# Reading the interface between a minibinder and a tetraphosphatase

Our target was the symmetrical bis(5'-nucleosyl)-tetraphosphatase from Bacillaceae: MDIDQALKVVNGKLVGPRYEHTIRVLDTARELAQRFDADVKKAEIAAVFHDYAKLLSIDELKENMNDAREDSRLLCYHPELWHGPVAARIVSDTFAIHNKDILNAIRYHTTGRANMTLLEKVIYVADYIEPGRSFPGVEEVRELACYDLNKALLKALGNTIAFLVAKDALVFPDTFEAYNYLIFEREEK

We began with this 65-residue minibinder: MSKKKEKRIKKIKKIIKDIRETADFLEYYLENYESPTYDKSDVEAYAEKIEMLIEELKEEIKKLQ

A model of the two together, with the target as the first chain:
Amino acid sequence: MDIDQALKVVNGKLVGPRYEHTIRVLDTARELAQRFDADVKKAEIAAVFHDYAKLLSIDELKENMNDAREDSRLLCYHPELWHGPVAARIVSDTFAIHNKDILNAIRYHTTGRANMTLLEKVIYVADYIEPGRSFPGVEEVRELACYDLNKALLKALGNTIAFLVAKDALVFPDTFEAYNYLIFEREEK
Amino acid sequence: MSKKKEKRIKKIKKIIKDIRETADFLEYYLENYESPTYDKSDVEAYAEKIEMLIEELKEEIKKLQ
Repeated sequence: MDIDQALKVVNGKLVGPRYEHTIRVLDTARELAQRFDADVKKAEIAAVFHDYAKLLSIDELKENMNDAREDSRLLCYHPELWHGPVAARIVSDTFAIHNKDILNAIRYHTTGRANMTLLEKVIYVADYIEPGRSFPGVEEVRELACYDLNKALLKALGNTIAFLVAKDALVFPDTFEAYNYLIFEREEK
Repeated sequence: MSKKKEKRIKKIKKIIKDIRETADFLEYYLENYESPTYDKSDVEAYAEKIEMLIEELKEEIKKLQ
């Protein structure tokens, strides 16, 4: 599937602001992939599909989670985290996209994980910093992303954890593991 | 009640449930407006989804006999 075919499919599934967000993530992912020597074509496909399941009903999300080999711990957390794994499954089943790095970049864009691949880092950071994002702290992550993807990712994960902790909200374990993995790797140098 | 009417009512109830849950997502994102995990486009997208669900609901009600 080429990028034009992917965009047509997603435009039929996502409407209005979510499609525009997807376009901004696509452009940002291209820039990051070029900057950090990731596979640009894989980054494009992952970016286009990352939100494919965003607007599904709770019943549709649960159906895909229960039928999937996805992490069932997610069912104890807010449904906003479910659309990554669900999108990865639907994209694989419906569009015959079987590249595991593409699918995992979609799957883990909501939570991160320990030892993310370069492509997974690109998609997570692109979703975080695309030009439409305006929450406090985003500009610092954008600045870091100009020269150090790992620093940008670490800052993004840390900001997310800090926000959730400050509100006494649940933090999915993989998000902590993503953060800790980057710290351990940095300090072993 | 006919099986066709029962099936129609079940479909209508699913749409109503989806509207309710979509509104809960919209409220969740509004409560987290300055979150790093939140985007204004999320609020706008869920509002647009509610509009689409209302149009679908009206269409299904017209078919109810």

The binder met the site with two helices and the loop between them. Its first helix lay along the target's Ile58, Asp59, His78 and Glu80. Its loop reached toward the target's aromatic Tyr128, Phe135 and Phe163, and its second helix faced the target's Val15, Pro17, Arg18, Lys54 and Leu55.

Every structure and outcome here came from computational prediction and assessment of the interface, with nothing measured. A script chose the mutations, always in the binder, and applied them to the best sequence so far, which I'll call the working design.

## 1. Y29I, P36D and M52E

Together, Y29I, P36D and M52E reduced predicted engagement relative to the starting design. The binder's Tyr29 had hydrogen-bonded to the target's Lys54 and Glu80, which isoleucine could not do. Asp36 gained hydrogen bonds to the target's Tyr128 and Thr160, but lost proline's contact with Phe163 and its backbone bond to Arg133. Position 52 only grazed the target either way. Either set of losses could have mattered, and we kept the starting design.

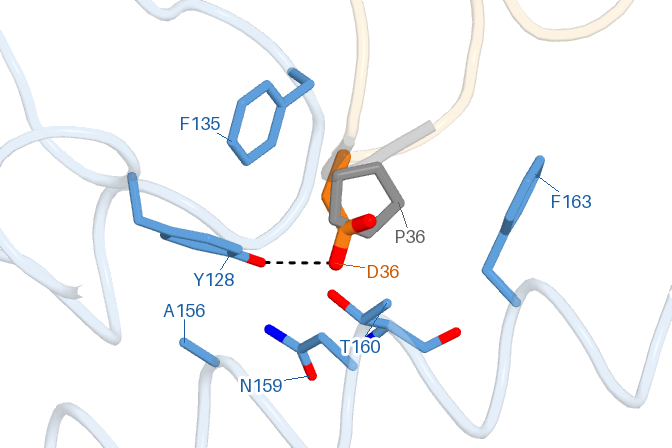
P36D is shown near the target's Tyr128, Phe135, Asn159, Thr160 and Phe163, with the old side chain gray, the new one orange and target residues blue. Dashes in these pictures mark polar contacts in a single prediction; the text follows the consensus of the predictions, so the two can differ.

## 2. K14R, E21D and E34G

K14R, E21D and E34G made the binder stickier in the model. Position 14 had no lasting contact before or after, and the shorter Asp21 still rested against the target's Ile58. Gly34 gave up glutamate's contact with the target's Pro136, merely brushing it and Phe135. Glycine may have let the loop settle more easily, but the contacts did not explain the gain. All three mutations entered the working design.

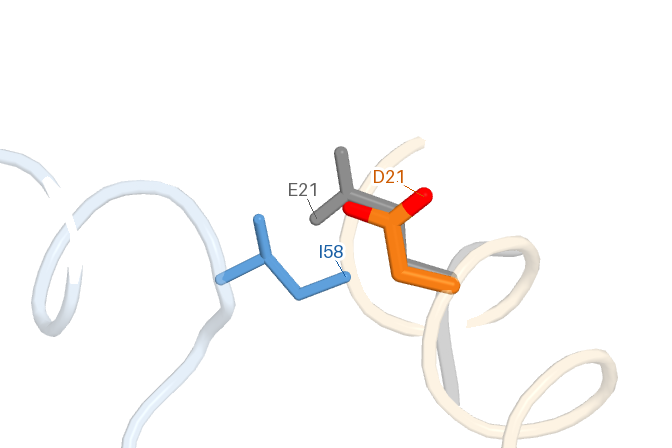
E21D is shown beside the target's Ile58.

## 3. Y28F and Y46R

Versus the working design, Y28F with Y46R was predicted to bind worse. Without a hydroxyl, the binder's Phe28 lost its hold on the target's Glu80, though it stayed against His78. Arg46 preserved the hydrogen bond to the target's Lys54 backbone and the contact with Leu55, but no longer nestled against Lys54. We could not separate the two effects, and this pair was set aside.

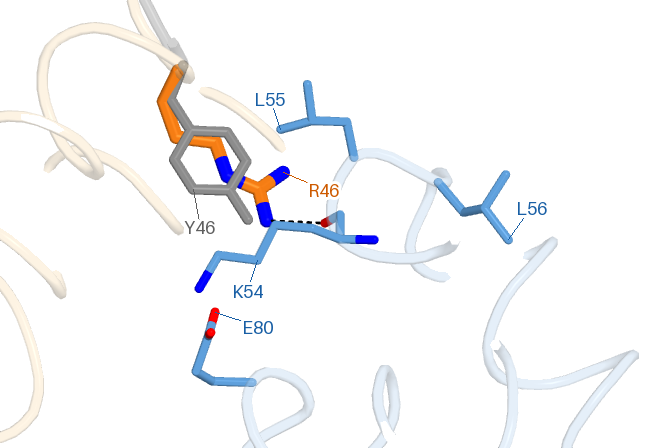
Y46R is shown with the target's Lys54, Leu55, Leu56 and Glu80.

## 4. K17Q, N32G and A45F

With K17Q, N32G and A45F, predicted engagement fell sharply, and the binder could not be placed reliably. Its Lys17 had formed a salt bridge with the target's Asp59, its Asn32 had met Phe163 and Lys167, and its Ala45 had sat against Arg18. Losing a charge, losing a side chain and crowding a small space were all plausible causes. We kept none of these mutations.

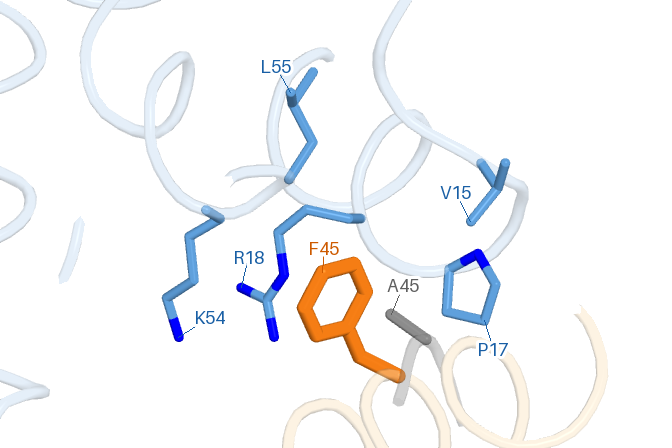
A45F is shown among the target's Val15, Pro17, Arg18, Lys54 and Leu55.

## 5. Y28L and D39A

Y28L and D39A left the modelled binder less sticky. Its Leu28 reached the target's His78 but not Glu80. Its Ala39 still touched the target's Arg133, but could not make aspartate's salt bridges to Arg18 and Arg133. Removing that acid also relieved a like-charge approach to the target's Glu130, which evidently did not offset the combined losses. The working design stood.

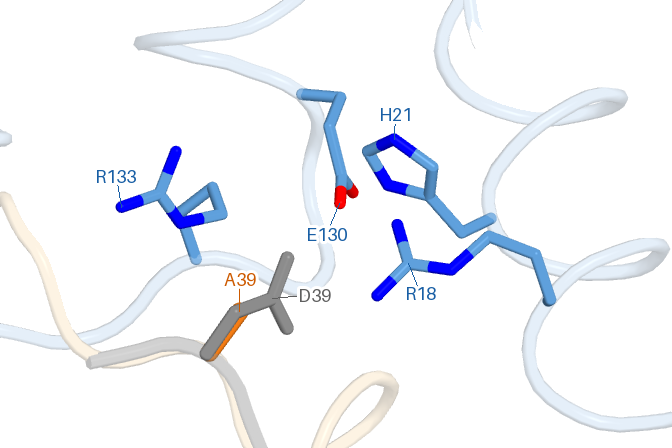
D39A is shown with the target's Arg18, His21, Glu130 and Arg133.

## 6. K17V, N32H and E44Y

The design carrying K17V, N32H and E44Y was expected to bind less well than the working design. The binder's Val17 lost the salt bridge to the target's Asp59. His32 lay against the target's Phe163 and Lys167 without asparagine's hydrogen bond, while Tyr44 simply inherited glutamate's contact with Pro17. The missing polar links offered a likely explanation, and we discarded the set.

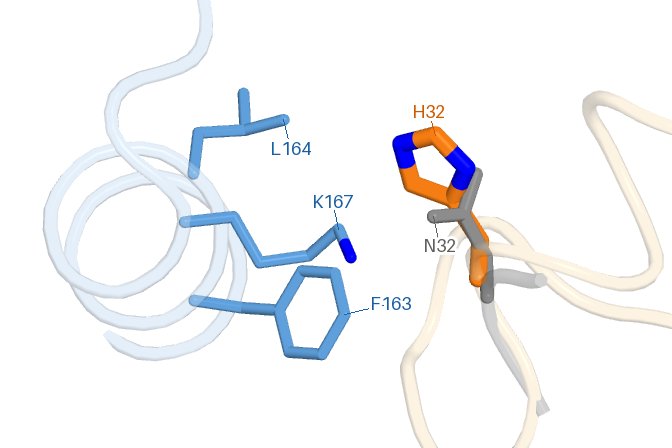
N32H is shown beside the target's Phe163, Leu164 and Lys167.

## 7. K49R

K49R alone lowered predicted engagement. Like lysine, the binder's Arg49 touched the target's Leu55 and hydrogen-bonded to its backbone. Elsewhere, the binder's Ala45 slipped off the target's Arg18, and its Tyr29 came against Glu80. The local contacts gave no clear reason for the decline, so preserving charge was no guarantee. Lys49 stayed.

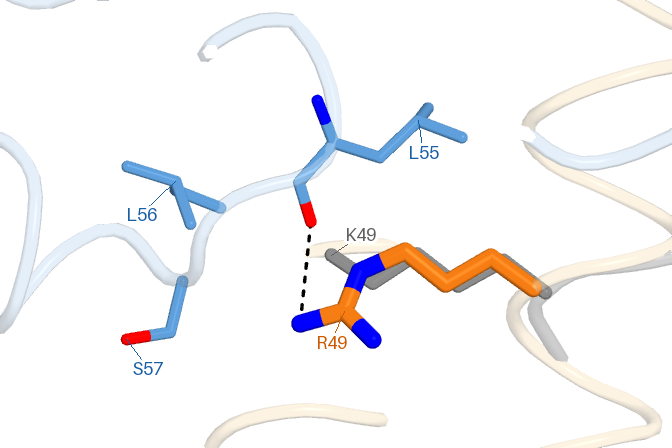
K49R is shown next to the target's Leu55, Leu56 and Ser57.

## 8. S35L, D39Q and S41D

S35L, D39Q and S41D made the binder far less sticky in the prediction, with no dependable bound arrangement. Its Ser35 had touched the target's Phe163, its Asp39 had bridged Arg18 and Arg133, and its Ser41 had hydrogen-bonded to Arg18. Perhaps an acid at 41 could not stand in for one at 39, or leucine crowded the loop. We left all three behind.

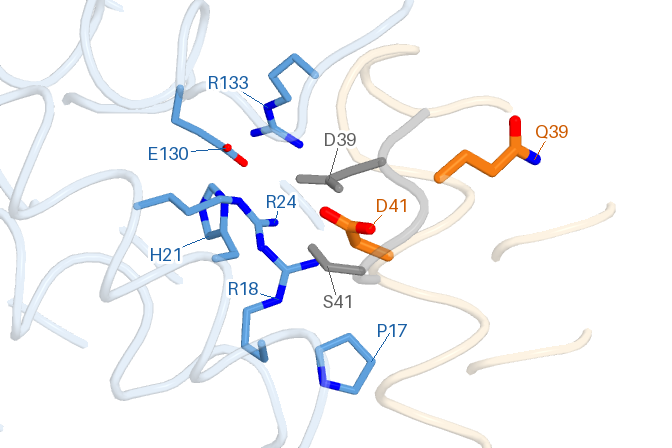
S41D and D39Q are shown with the target's Pro17, Arg18, His21, Arg24, Glu130 and Arg133.

## 9. Y29R

Compared with the working design, Y29R had weaker predicted binding. The binder's Arg29 gained a salt bridge to the target's Glu80, but replaced tyrosine's hydrogen bond to Lys54 with a close approach of positive charges. The binder's Phe25 and Tyr28 also stopped resting against Glu80. A neutral side chain seemed better suited to this spot between opposite charges, and Tyr29 remained.

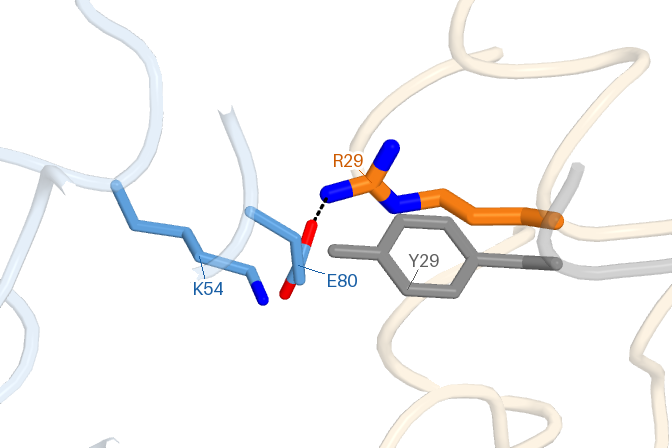
Y29R is shown with the target's Lys54 and Glu80.

## 10. A45K and Y46K

The effect of A45K and Y46K on predicted engagement was a reduction. Neither lysine found a stable partner. The binder lost Ala45's contact with the target's Arg18, along with Tyr46's interactions with Lys54 and Leu55. Adding positive charge opposite an arginine and a lysine probably worked against the fit, and neither mutation was retained.

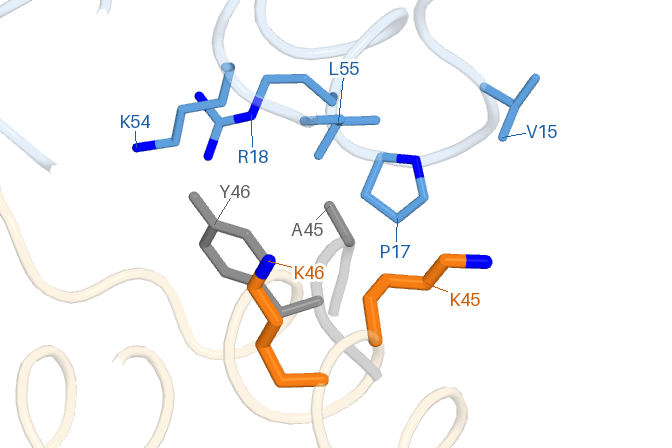
A45K and Y46K are shown facing the target's Val15, Pro17, Arg18, Lys54 and Leu55.

## 11. D21H

D21H rendered the binder less sticky in the model. Its His21 touched the target's Ile58, as aspartate had. However, the binder's Asp18, Phe25 and Ala45 lost contact with the target's Ser57, Glu80 and Arg18, respectively, while its Tyr29 picked up Glu80. The ring may have nudged the binder out of its seat. We kept Asp21.

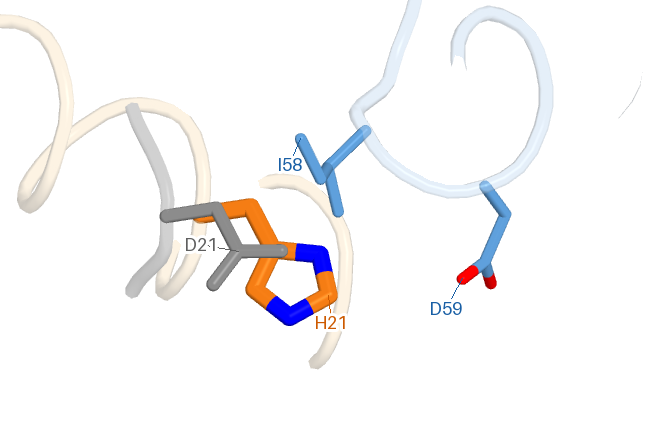
D21H is shown near the target's Ile58 and Asp59.

## 12. S35P, Y46V and E48D

S35P, Y46V and E48D were predicted to bind far worse than the working design, and no trustworthy complex emerged. Proline would have constrained the binder's loop beside the target's Phe163. Valine lacked tyrosine's reach and hydroxyl for the target's Lys54, and aspartate shortened the side chain facing Val15 and Pro17. Those remained possible explanations only, and the set was dropped.

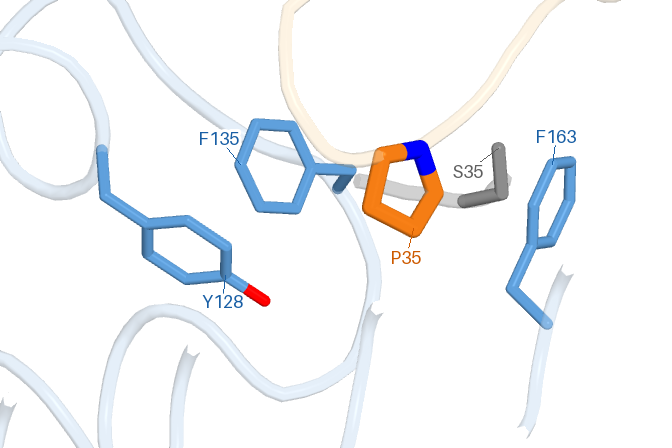
S35P is shown near the target's Tyr128, Phe135 and Phe163.

## 13. K17R, D21H and D39E

K17R, D21H and D39E together diminished predicted engagement. The binder's Arg17 kept the salt bridge to the target's Asp59 but lost lysine's snug contact. Its longer Glu39 held the target's Arg18 and Arg133, and also reached the target's Arg24 and His21. The binder's own His21 again touched Ile58. Since D21H had been unfavorable alone, it may have masked a benefit from Glu39. The working design was unchanged.

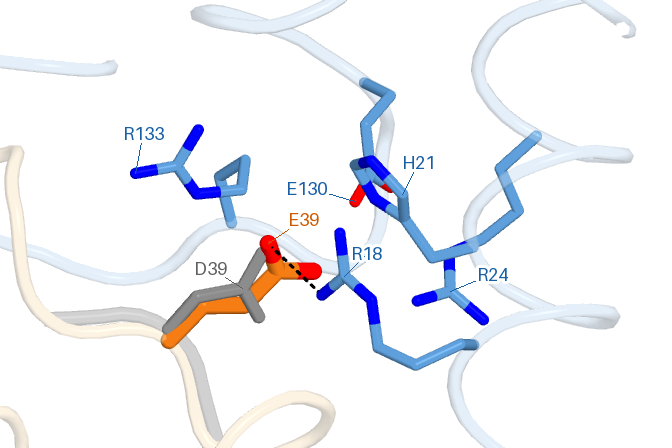
D39E is shown with the target's Arg18, His21, Arg24, Glu130 and Arg133.

## 14. D21S and F25G

D21S and F25G left the binder much less sticky by prediction. Its Ser21 scarcely reached the target's Ile58, and Gly25 gave up phenylalanine's whole footprint across Ile58, His78, Pro79 and Glu80. The pair probably left that surface uncovered, and glycine may also have loosened the helix. Neither was carried forward.

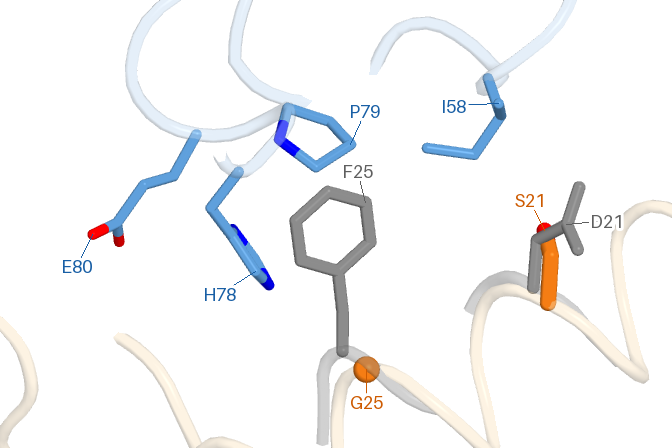
F25G and D21S are shown opposite the target's Ile58, His78, Pro79 and Glu80.

## 15. Y28F and E48I

Versus the working design, Y28F with E48I was predicted to bind better. The binder's Phe28 again lacked the hydrogen bond to the target's Glu80, but this time stayed against both Glu80 and His78. Ile48 offered the target's Val15 and Pro17 a nonpolar partner in place of an acid, plausibly a better match. The binder's Asp42 also settled against the target's Arg18. Neither mutation could be credited alone, and both joined the working design.

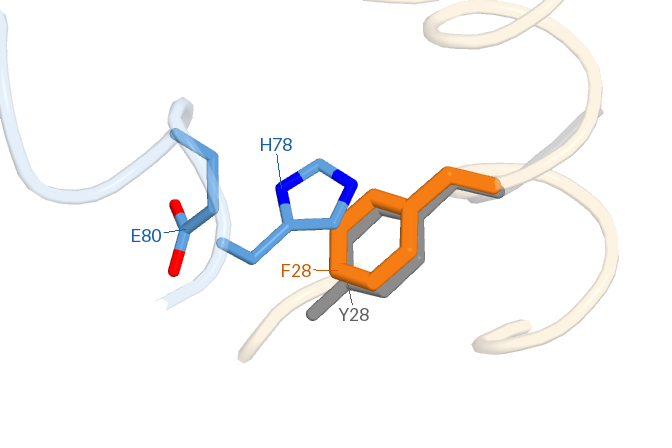
Y28F is shown beside the target's His78 and Glu80.

## 16. F25M

F25M on its own improved predicted engagement. The binder's Met25 kept contact with the target's Ile58, His78 and Glu80, while letting go of Pro79. The contacts alone did not account for the gain, though a flexible hydrophobic chain may have fitted this surface more comfortably than a rigid ring. We adopted it.

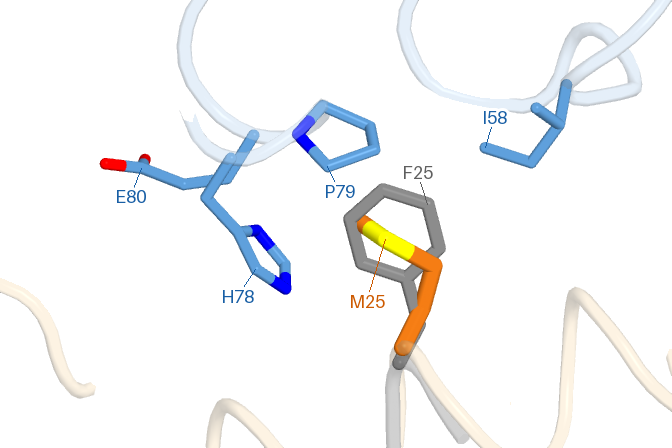
F25M is shown with the target's Ile58, His78, Pro79 and Glu80.

## What this target asked of a binder

The best design overall combined K14R, E21D, F25M, Y28F, E34G and E48I. It had a confidently modelled interface and was predicted to bind far better than the start.

Its sequence was: MSKKKEKRIKKIKRIIKDIRDTADMLEFYLENYGSPTYDKSDVEAYAIKIEMLIEELKEEIKKLQ

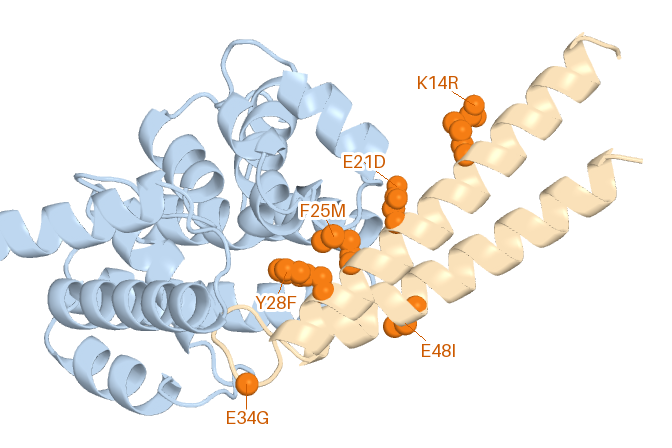
The final complex is shown with the target pale blue, the binder pale orange and side chains that differ from the start as orange spheres.

On the binder's first helix, the predictions favored a substantial hydrophobic side chain at 25, methionine over phenylalanine, against the target's Ile58 and His78. They also favored aspartate over histidine at 21, and tyrosine at 29 for the target's Lys54. The best designs kept an aromatic ring at 28, where the hydroxyl was dispensable, with Lys17 facing the target's Asp59 and Asn32 facing its Lys167.

In the binder's loop, the favored arrangement held Pro36 against the target's aromatic patch and an acid at 39 between its Arg18 and Arg133. On the second helix, it kept Ser41 and Asp42 for the target's Arg18, a small Ala45, Tyr46 and Lys49 along the target's Lys54 and Leu55 backbone, and nonpolar Ile48 over its Val15 and Pro17. Many of these preferences rested on grouped mutations, and Asp42 was never varied.

The predictions argued against placing positive charge opposite the target's Arg18 and Lys54, stripping the side chains that covered its Ile58, or accepting a new salt bridge at the expense of the surrounding fit.